Minibinder designs against acylphosphatase

The target is acylphosphatase: MKQKHLQVFGTVQGVGFRYYTQRLANKYNILGTVQNVDDYVEIYAIGNDDDLEQFINAVTEGASPASHVTHYELEDTNVSEDFSDFKSI

The starting binder is: MDEKRVQKLLKKLDKDQQPFINFVVEMVKRYGISPERSEQILKWLEKYLPGIKDKDLIGKRFVEFLKKNGYPPEFIELFKDV

A model of the two together, with the target as the first chain:
């Protein structure tokens, strides 16, 4: 289990991005959160390496059909013990 | 949904409001929203959206409208966290 911190920029707010990100997280067995922060979307994602790779690829390609991702920032972080599901906050 | 009216509305709005319109149009298509309800949504957008400048308020007001008019819960869920 690893944790990733992801910030996604572009046309990513007001387009259902959090809704679709949560669906992707459930599909790939990812725990954590998604929230709107300033003009970007912030994601904390916990899972195994293969699941995280698939999740991040899907999210950064555009989680919502109406979204457009221009760039993202990704880093490894310490695994949090507080996540038992994937929440849109 | 009437494409010409959608384009006219997009031209009236700030760039920050345009993505929401495109999302609504796409979800109306995907969920097979009836022509009658699609017209109701478009009228709401034309009347109220230009007056809503706070992007966090747009989703709340649209959800309230959808609930008041008895739209399916699965459609409403799309907009609760826009």
């Amino acid at each position: 289990m690893k944790q990733k911190h992801l910030q996604v920029f572009g046309t990513v707010q007001g387009v259902g991005f959090r809704y679709y990100t949560q669906r992707l997280a459930n599909k790939y067995n990812i725990l954590g959160t998604v929230q709107n922060v300033d003009d970007y979307v912030e994601i904390y994602a916990i899972g195994n390496d293969d699941d995280l790779e698939q999740f991040i690829n899907a999210v950064t390609e555009g989680a919502s059909p109406a979204s457009h991702v221009t760039h993202y920032e990704l880093e490894d972080t310490n695994v949090s013990e507080d996540f038992s599901d994937f929440k849109s906050i | 949904m009437d494409e010409k009216r959608v384009q006219k509305l997009l031209k009236k709005l700030d760039k920050d409001q345009q993505p929401f319109i495109n999302f609504v149009v796409e979800m109306v298509k995907r969920y097979g929203i009836s022509p009658e309800r699609s017209e109701q949504i478009l009228k709401w957008l034309e009347k109220y959206l230009p007056g809503i400048k706070d992007k966090d308020l747009i989703g709340k007001r649209f959800v309230e409208f959808l609930k008041k008019n008895g739209y399916p819960p699965e459609f409403i869920e799309l907009f609760k966290d826009v």

Nothing here has been measured: all structures and effects on binding are a model's predictions.

1. Does Lys55→Gly, in the binder's helix 4, give a stronger or weaker binder? Result: weaker, by prediction, so the starting design remains the parent, the best so far. Lys55 hydrogen-bonds to target Gln13, whereas the glycine design cannot be placed reliably on the target. Glycine removes the side chain and may also loosen the helix.

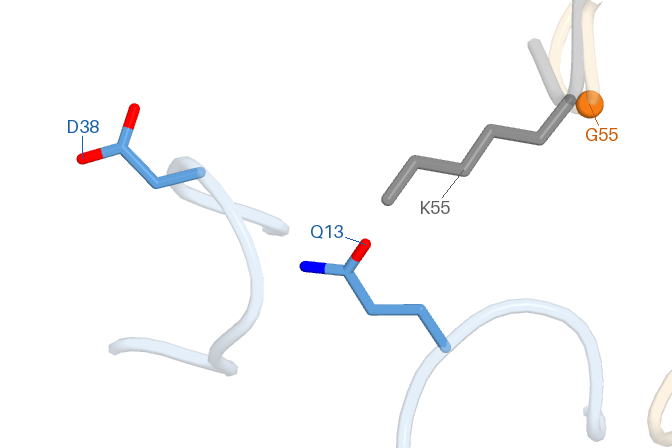
Lys55→Gly overlaid on the parent's pose, with the old side chain gray, the new residue orange, and target Gln13 and Asp38 blue. Here and below, any dashes link polar atoms that lie close in one sampled model; the description keeps to bonds found in a majority of the models.

2. Does Phe20→Val/Glu77→Tyr hold the target more firmly than the parent does? Result: no, the predicted hold is looser. In the parent, Phe20 in helix 2 only grazes target Gly14, and Glu77 in helix 5 rests against target Tyr19. The new design has no dependable bound structure, and either mutation could be responsible.

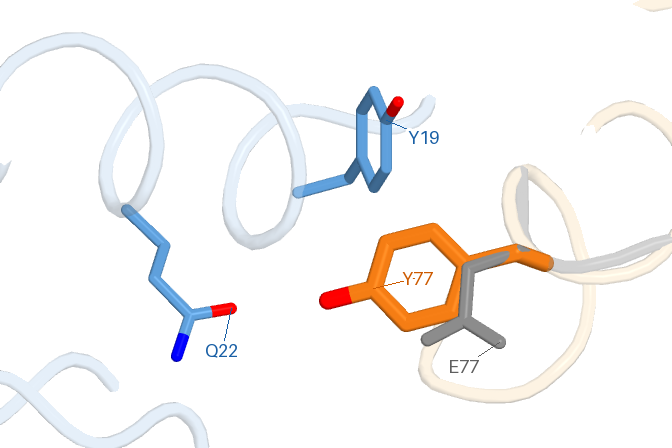
Glu77→Tyr overlaid on the parent's pose, with target Tyr19 and Gln22.

3. Is Phe20→Tyr/Leu78→Met good or bad for binding? Result: bad; predicted affinity drops. The pair adds a hydroxyl to the ring near target Gly14 and replaces a helix 5 leucine that touches target Tyr19 with a more flexible chain. The binder's placement becomes uncertain, so there are no new contacts to explain the loss.

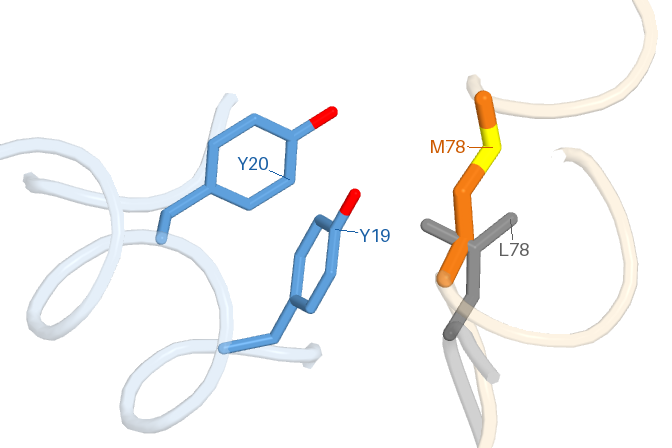
Leu78→Met with target Tyr19 and Tyr20.

4. Would Pro19→Thr/Glu77→Tyr strengthen or weaken binding? Result: it is predicted to weaken it. The parent's Pro19, in helix 2, meets target Thr11, and Glu77 meets target Tyr19, but neither replacement can be located with confidence. Tyr77 also appears in design 2, which casts suspicion on it without isolating it.

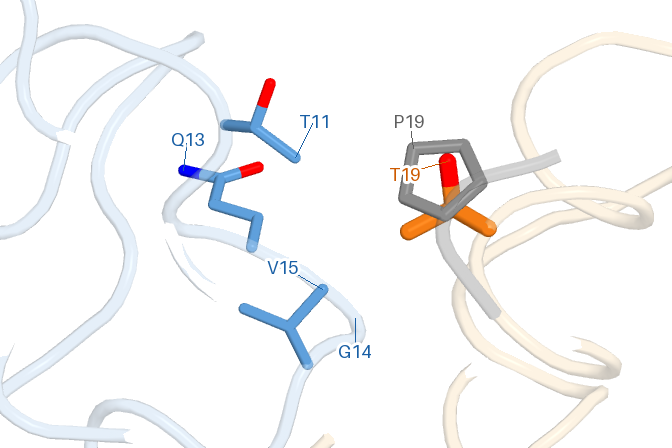
Pro19→Thr with target Thr11, Gln13, Gly14 and Val15.

5. With Leu78→Ile, is the target bound more firmly? Result: no, about as firmly in the model, and the parent is kept. Both side chains lie against target Tyr19. They are equal in size and similarly hydrophobic, which probably lets one stand in for the other.

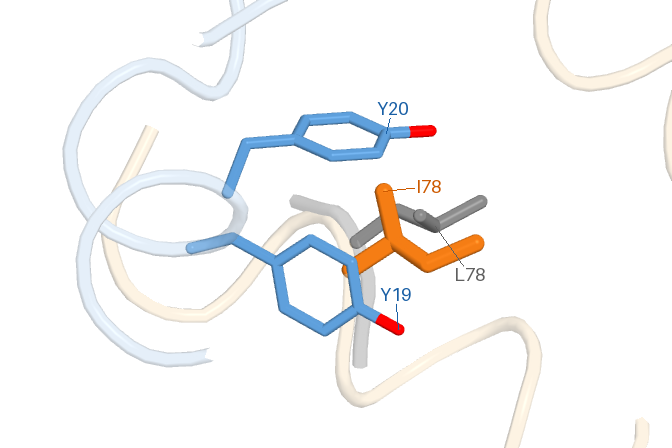
Leu78→Ile with target Tyr19 and Tyr20.

6. Does Phe23→Leu/Lys55→Gln help or hurt? Result: it hurts predicted binding. Phe23, in helix 2, covers target Val15, Gly16 and Ala66, while Lys55 hydrogen-bonds to target Gln13. No clear binding arrangement emerges after the change. Leucine may cover these small residues less well than a flat ring, though the second mutation could also matter.

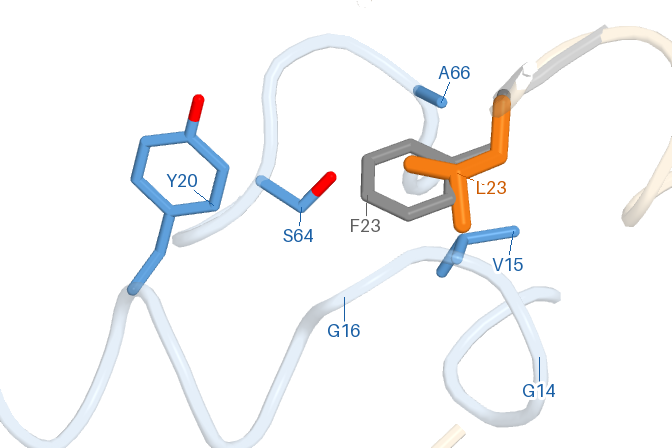
Phe23→Leu overlaid on the parent's pose, with target residues including Val15, Gly16, Tyr20 and Ala66.

7. Is the binder stronger or weaker with Arg30→Ala/Asp81→Asn? Result: weaker, as computed. Arg30 in helix 2 leans on target Pro65. Asp81, in the terminal loop, touches target Arg18, bonds to it through the binder's backbone, and hydrogen-bonds to target Ser88. The new complex is too uncertain to read, but shortening Arg30 or removing a negative charge beside target Arg18 could each be costly.

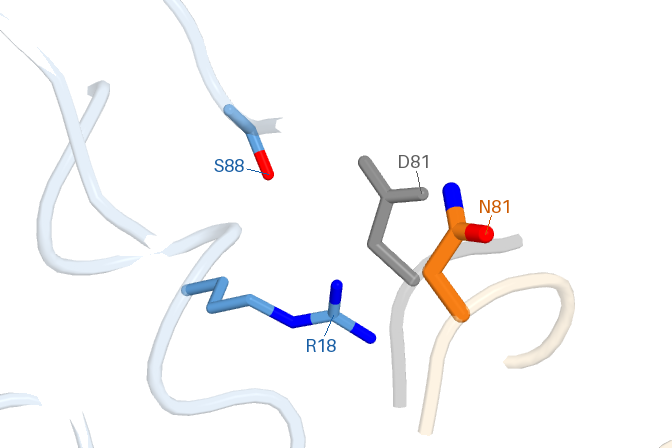
Asp81→Asn with target Arg18 and Ser88.

8. Does Glu26→Val/Leu78→Pro tighten the hold on the target? Result: yes, the predicted hold is far firmer, and this design becomes the parent. Val26, in helix 2, keeps the glutamate's contact with target Pro65. Pro78 reaches target Tyr20 as well as the Tyr19 that leucine touched, and binder Phe23 also gains target Tyr20. Valine plausibly suits a nonpolar proline better than a charged residue does, and proline rings often sit well against aromatic faces. The credit belongs to the pair.

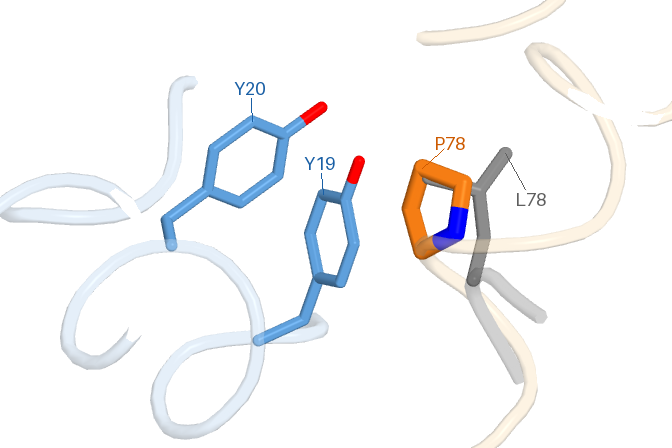
Leu78→Pro with target Tyr19 and Tyr20.

9. Is Glu77→Asp/Asp81→Thr a good or bad move for binding? Result: bad; computed affinity falls. Asp77 still touches target Tyr19. Thr81 hydrogen-bonds through its backbone to target Arg18 and also bonds to the backbone of target Tyr19, but lacks the aspartate's packing against Arg18 and bond to target Ser88. Binder Phe23 loses target Tyr20. These losses seem to outweigh what threonine offers.

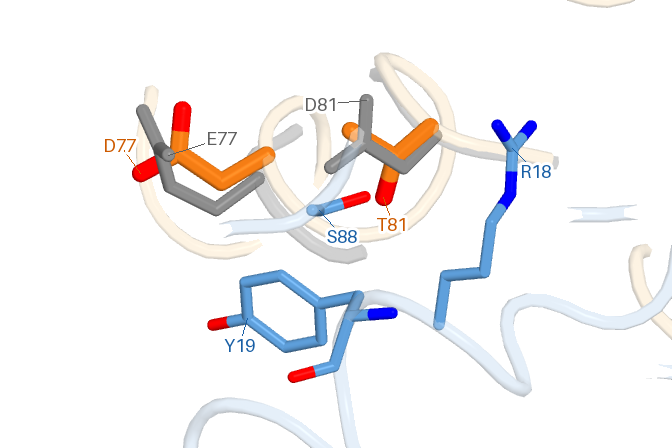
Glu77→Asp/Asp81→Thr with target Arg18, Tyr19 and Ser88.

10. Would Pro19→Asn/Ile21→Leu, both in helix 2, make a stronger or weaker binder? Result: stronger, by prediction, and both mutations carry forward. Asn19 touches target Thr11 as proline did, and neither residue at position 21 makes lasting contact with the target. Binder Phe23 and Pro78 actually lose target Tyr20, so the contacts do not explain the gain. An effect on the helix itself is possible.

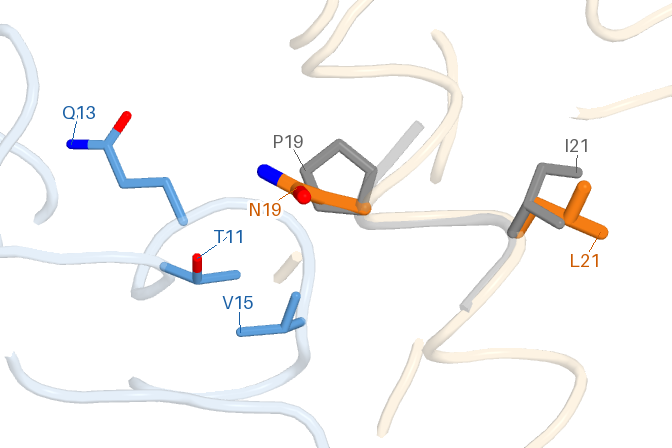
Pro19→Asn/Ile21→Leu with target Thr11, Gln13 and Val15.

11. Does Asp16→Phe, in helix 2, leave the target more firmly bound? Result: yes, more firmly in the model, making this the new parent. Asp16 has no persistent target contact, whereas Phe16 lies against target Gln13 and Gly14. Binder Asn19 trades target Thr11 for a hydrogen bond to the Gln13 backbone, and Phe23 and Pro78 regain target Tyr20. The added packing appears to outweigh the loss of hydrogen bonds from Lys55 to target Gln13 and from the Asp81 backbone to target Arg18.

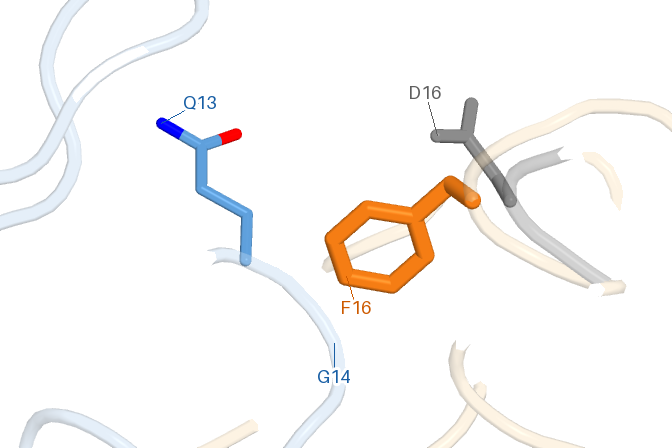
Asp16→Phe with target Gln13 and Gly14.

12. Is Phe16→Glu helpful or harmful? Result: harmful; expected affinity drops. Glu16 gives up the ring's contact with target Gln13 and Gly14, Asn19 loses its bond to the target backbone, and Phe23 and Pro78 leave target Tyr20. The bond from Lys55 to target Gln13 returns without making up the difference. Both acidic residues trail phenylalanine here, suggesting that this loop favors a broad nonpolar partner.

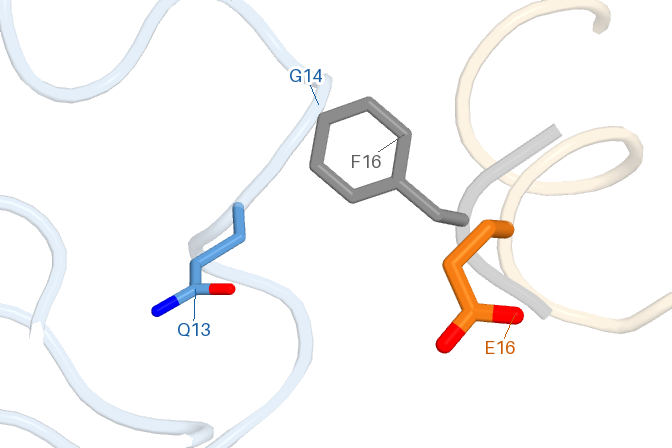
Phe16→Glu with target Gln13 and Gly14.

13. Does Val82→Asn, at the binder's C-terminus, strengthen or weaken binding? Result: it weakens modelled binding. Like valine, Asn82 touches target Gly14 and shares a backbone-to-backbone hydrogen bond with it. The differences lie elsewhere: Asn19 exchanges its bond to target Gln13 for contact with target Thr11, and Phe23 loses target Tyr20. A polar side chain at this end may subtly shift how the binder sits.

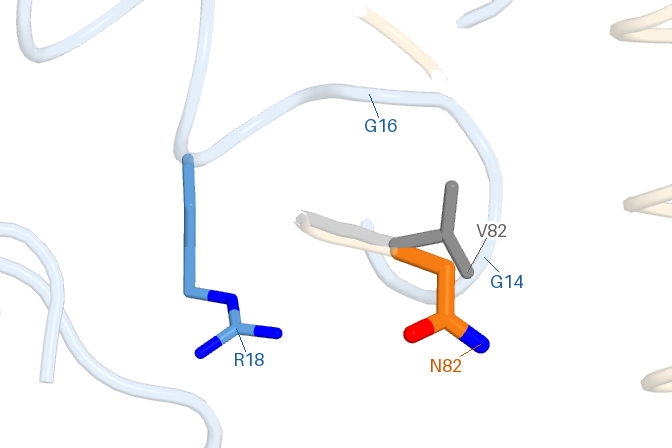
Val82→Asn with target Gly14, Gly16 and Arg18.

14. Is the target held more firmly after Asn19→Gln/Val26→Met? Result: no, the predicted hold is far weaker. Gln19 keeps the bond to the backbone of target Gln13 and adds target Thr11, while Met26 touches target Pro65 and Ala66 as valine does. Lys55 even gains hydrogen bonds to target Gln13 and the backbone of target Asp38, though Pro78 loses target Tyr20. These contacts hardly account for so large a drop; the longer side chains may fit less comfortably.

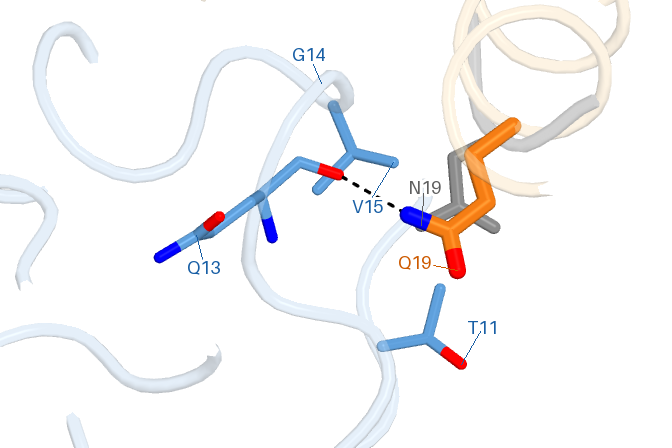
Asn19→Gln with target Thr11, Gln13, Gly14 and Val15.

15. Is Asn19→Arg/Arg30→Met good or bad for affinity? Result: bad, the model predicts. Met30 preserves the contact with target Pro65. Arg19 rests on target Thr11 without the asparagine's bond to the Gln13 backbone, and Phe23 loses target Tyr20. Arginine may be too long to make that bond, but its effect cannot be separated from that of Met30.

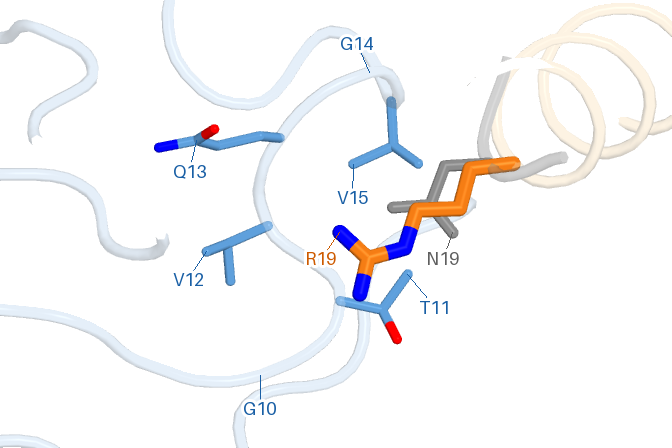
Asn19→Arg with the target stretch from Gly10 to Val15.

16. Would Phe23→Trp give a stronger or weaker binder? Result: weaker, as modelled, so the parent stands. Trp23 keeps target Val15, Gly16 and Ala66 but swaps target Tyr20 for Gly14, and binder Val26 loses target Ala66. Asp81 gains contact with target Tyr19, and Val82 gains a backbone bond to target Gly16. The larger ring probably disturbs the fit by more than these additions repay.

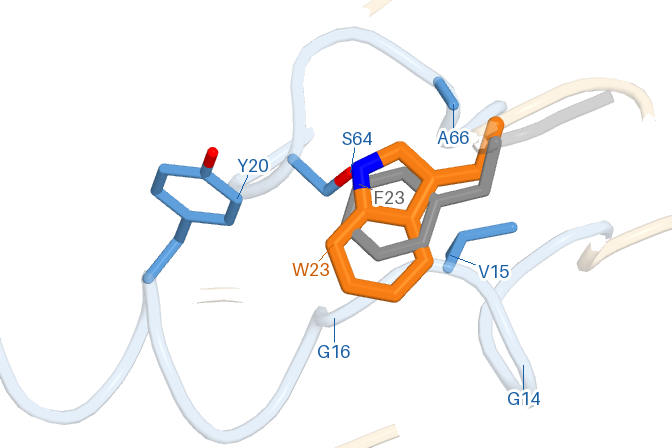
Phe23→Trp with target Gly14, Val15, Gly16, Tyr20, Ser64 and Ala66.

The best overall is design 11, carrying Asp16→Phe/Pro19→Asn/Ile21→Leu/Glu26→Val/Leu78→Pro. Its interface is modelled with confidence, and it is predicted to bind far better than the start.

Its sequence is: MDEKRVQKLLKKLDKFQQNFLNFVVVMVKRYGISPERSEQILKWLEKYLPGIKDKDLIGKRFVEFLKKNGYPPEFIEPFKDV

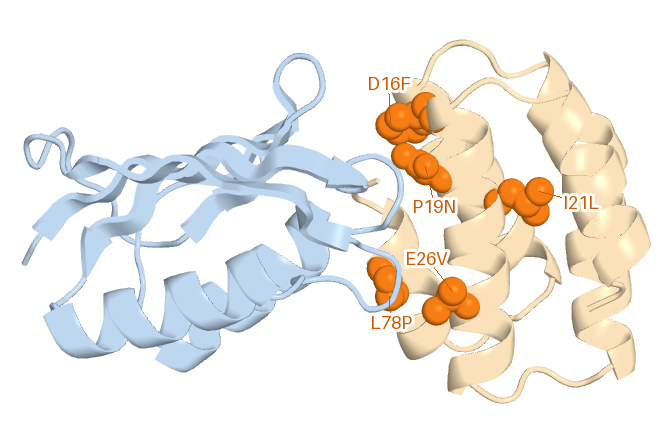
The whole final complex, with the target pale blue, the binder pale orange, and side chains that differ from the start as orange spheres.

Against this target, the predictions favor closely fitted, largely nonpolar side chains along binder helix 2. The clearest evidence is for phenylalanine at position 16, against target Gln13 and Gly14, and at position 23, against target Val15, Gly16, Tyr20 and Ala66. Paired mutations also support a short polar Asn19 bonding to the backbone of target Gln13, a compact Val26 on target Pro65 and Ala66, and Arg30 beside the same proline.

At the binder's far end, they favor Glu77 on target Tyr19, Pro78 on target Tyr19 and Tyr20, and an acidic Asp81 by target Arg18 and Ser88, again on paired evidence. Valine is preferred to asparagine at position 82, beside target Gly14.

The predictions argue against acidic residues at binder position 16, tryptophan at 23 and glycine at 55, and less certainly against tyrosine at 77 or long side chains at 19 and 26. Extra hydrogen bonds alone are a poor guide, since several designs gain them and still lose predicted affinity.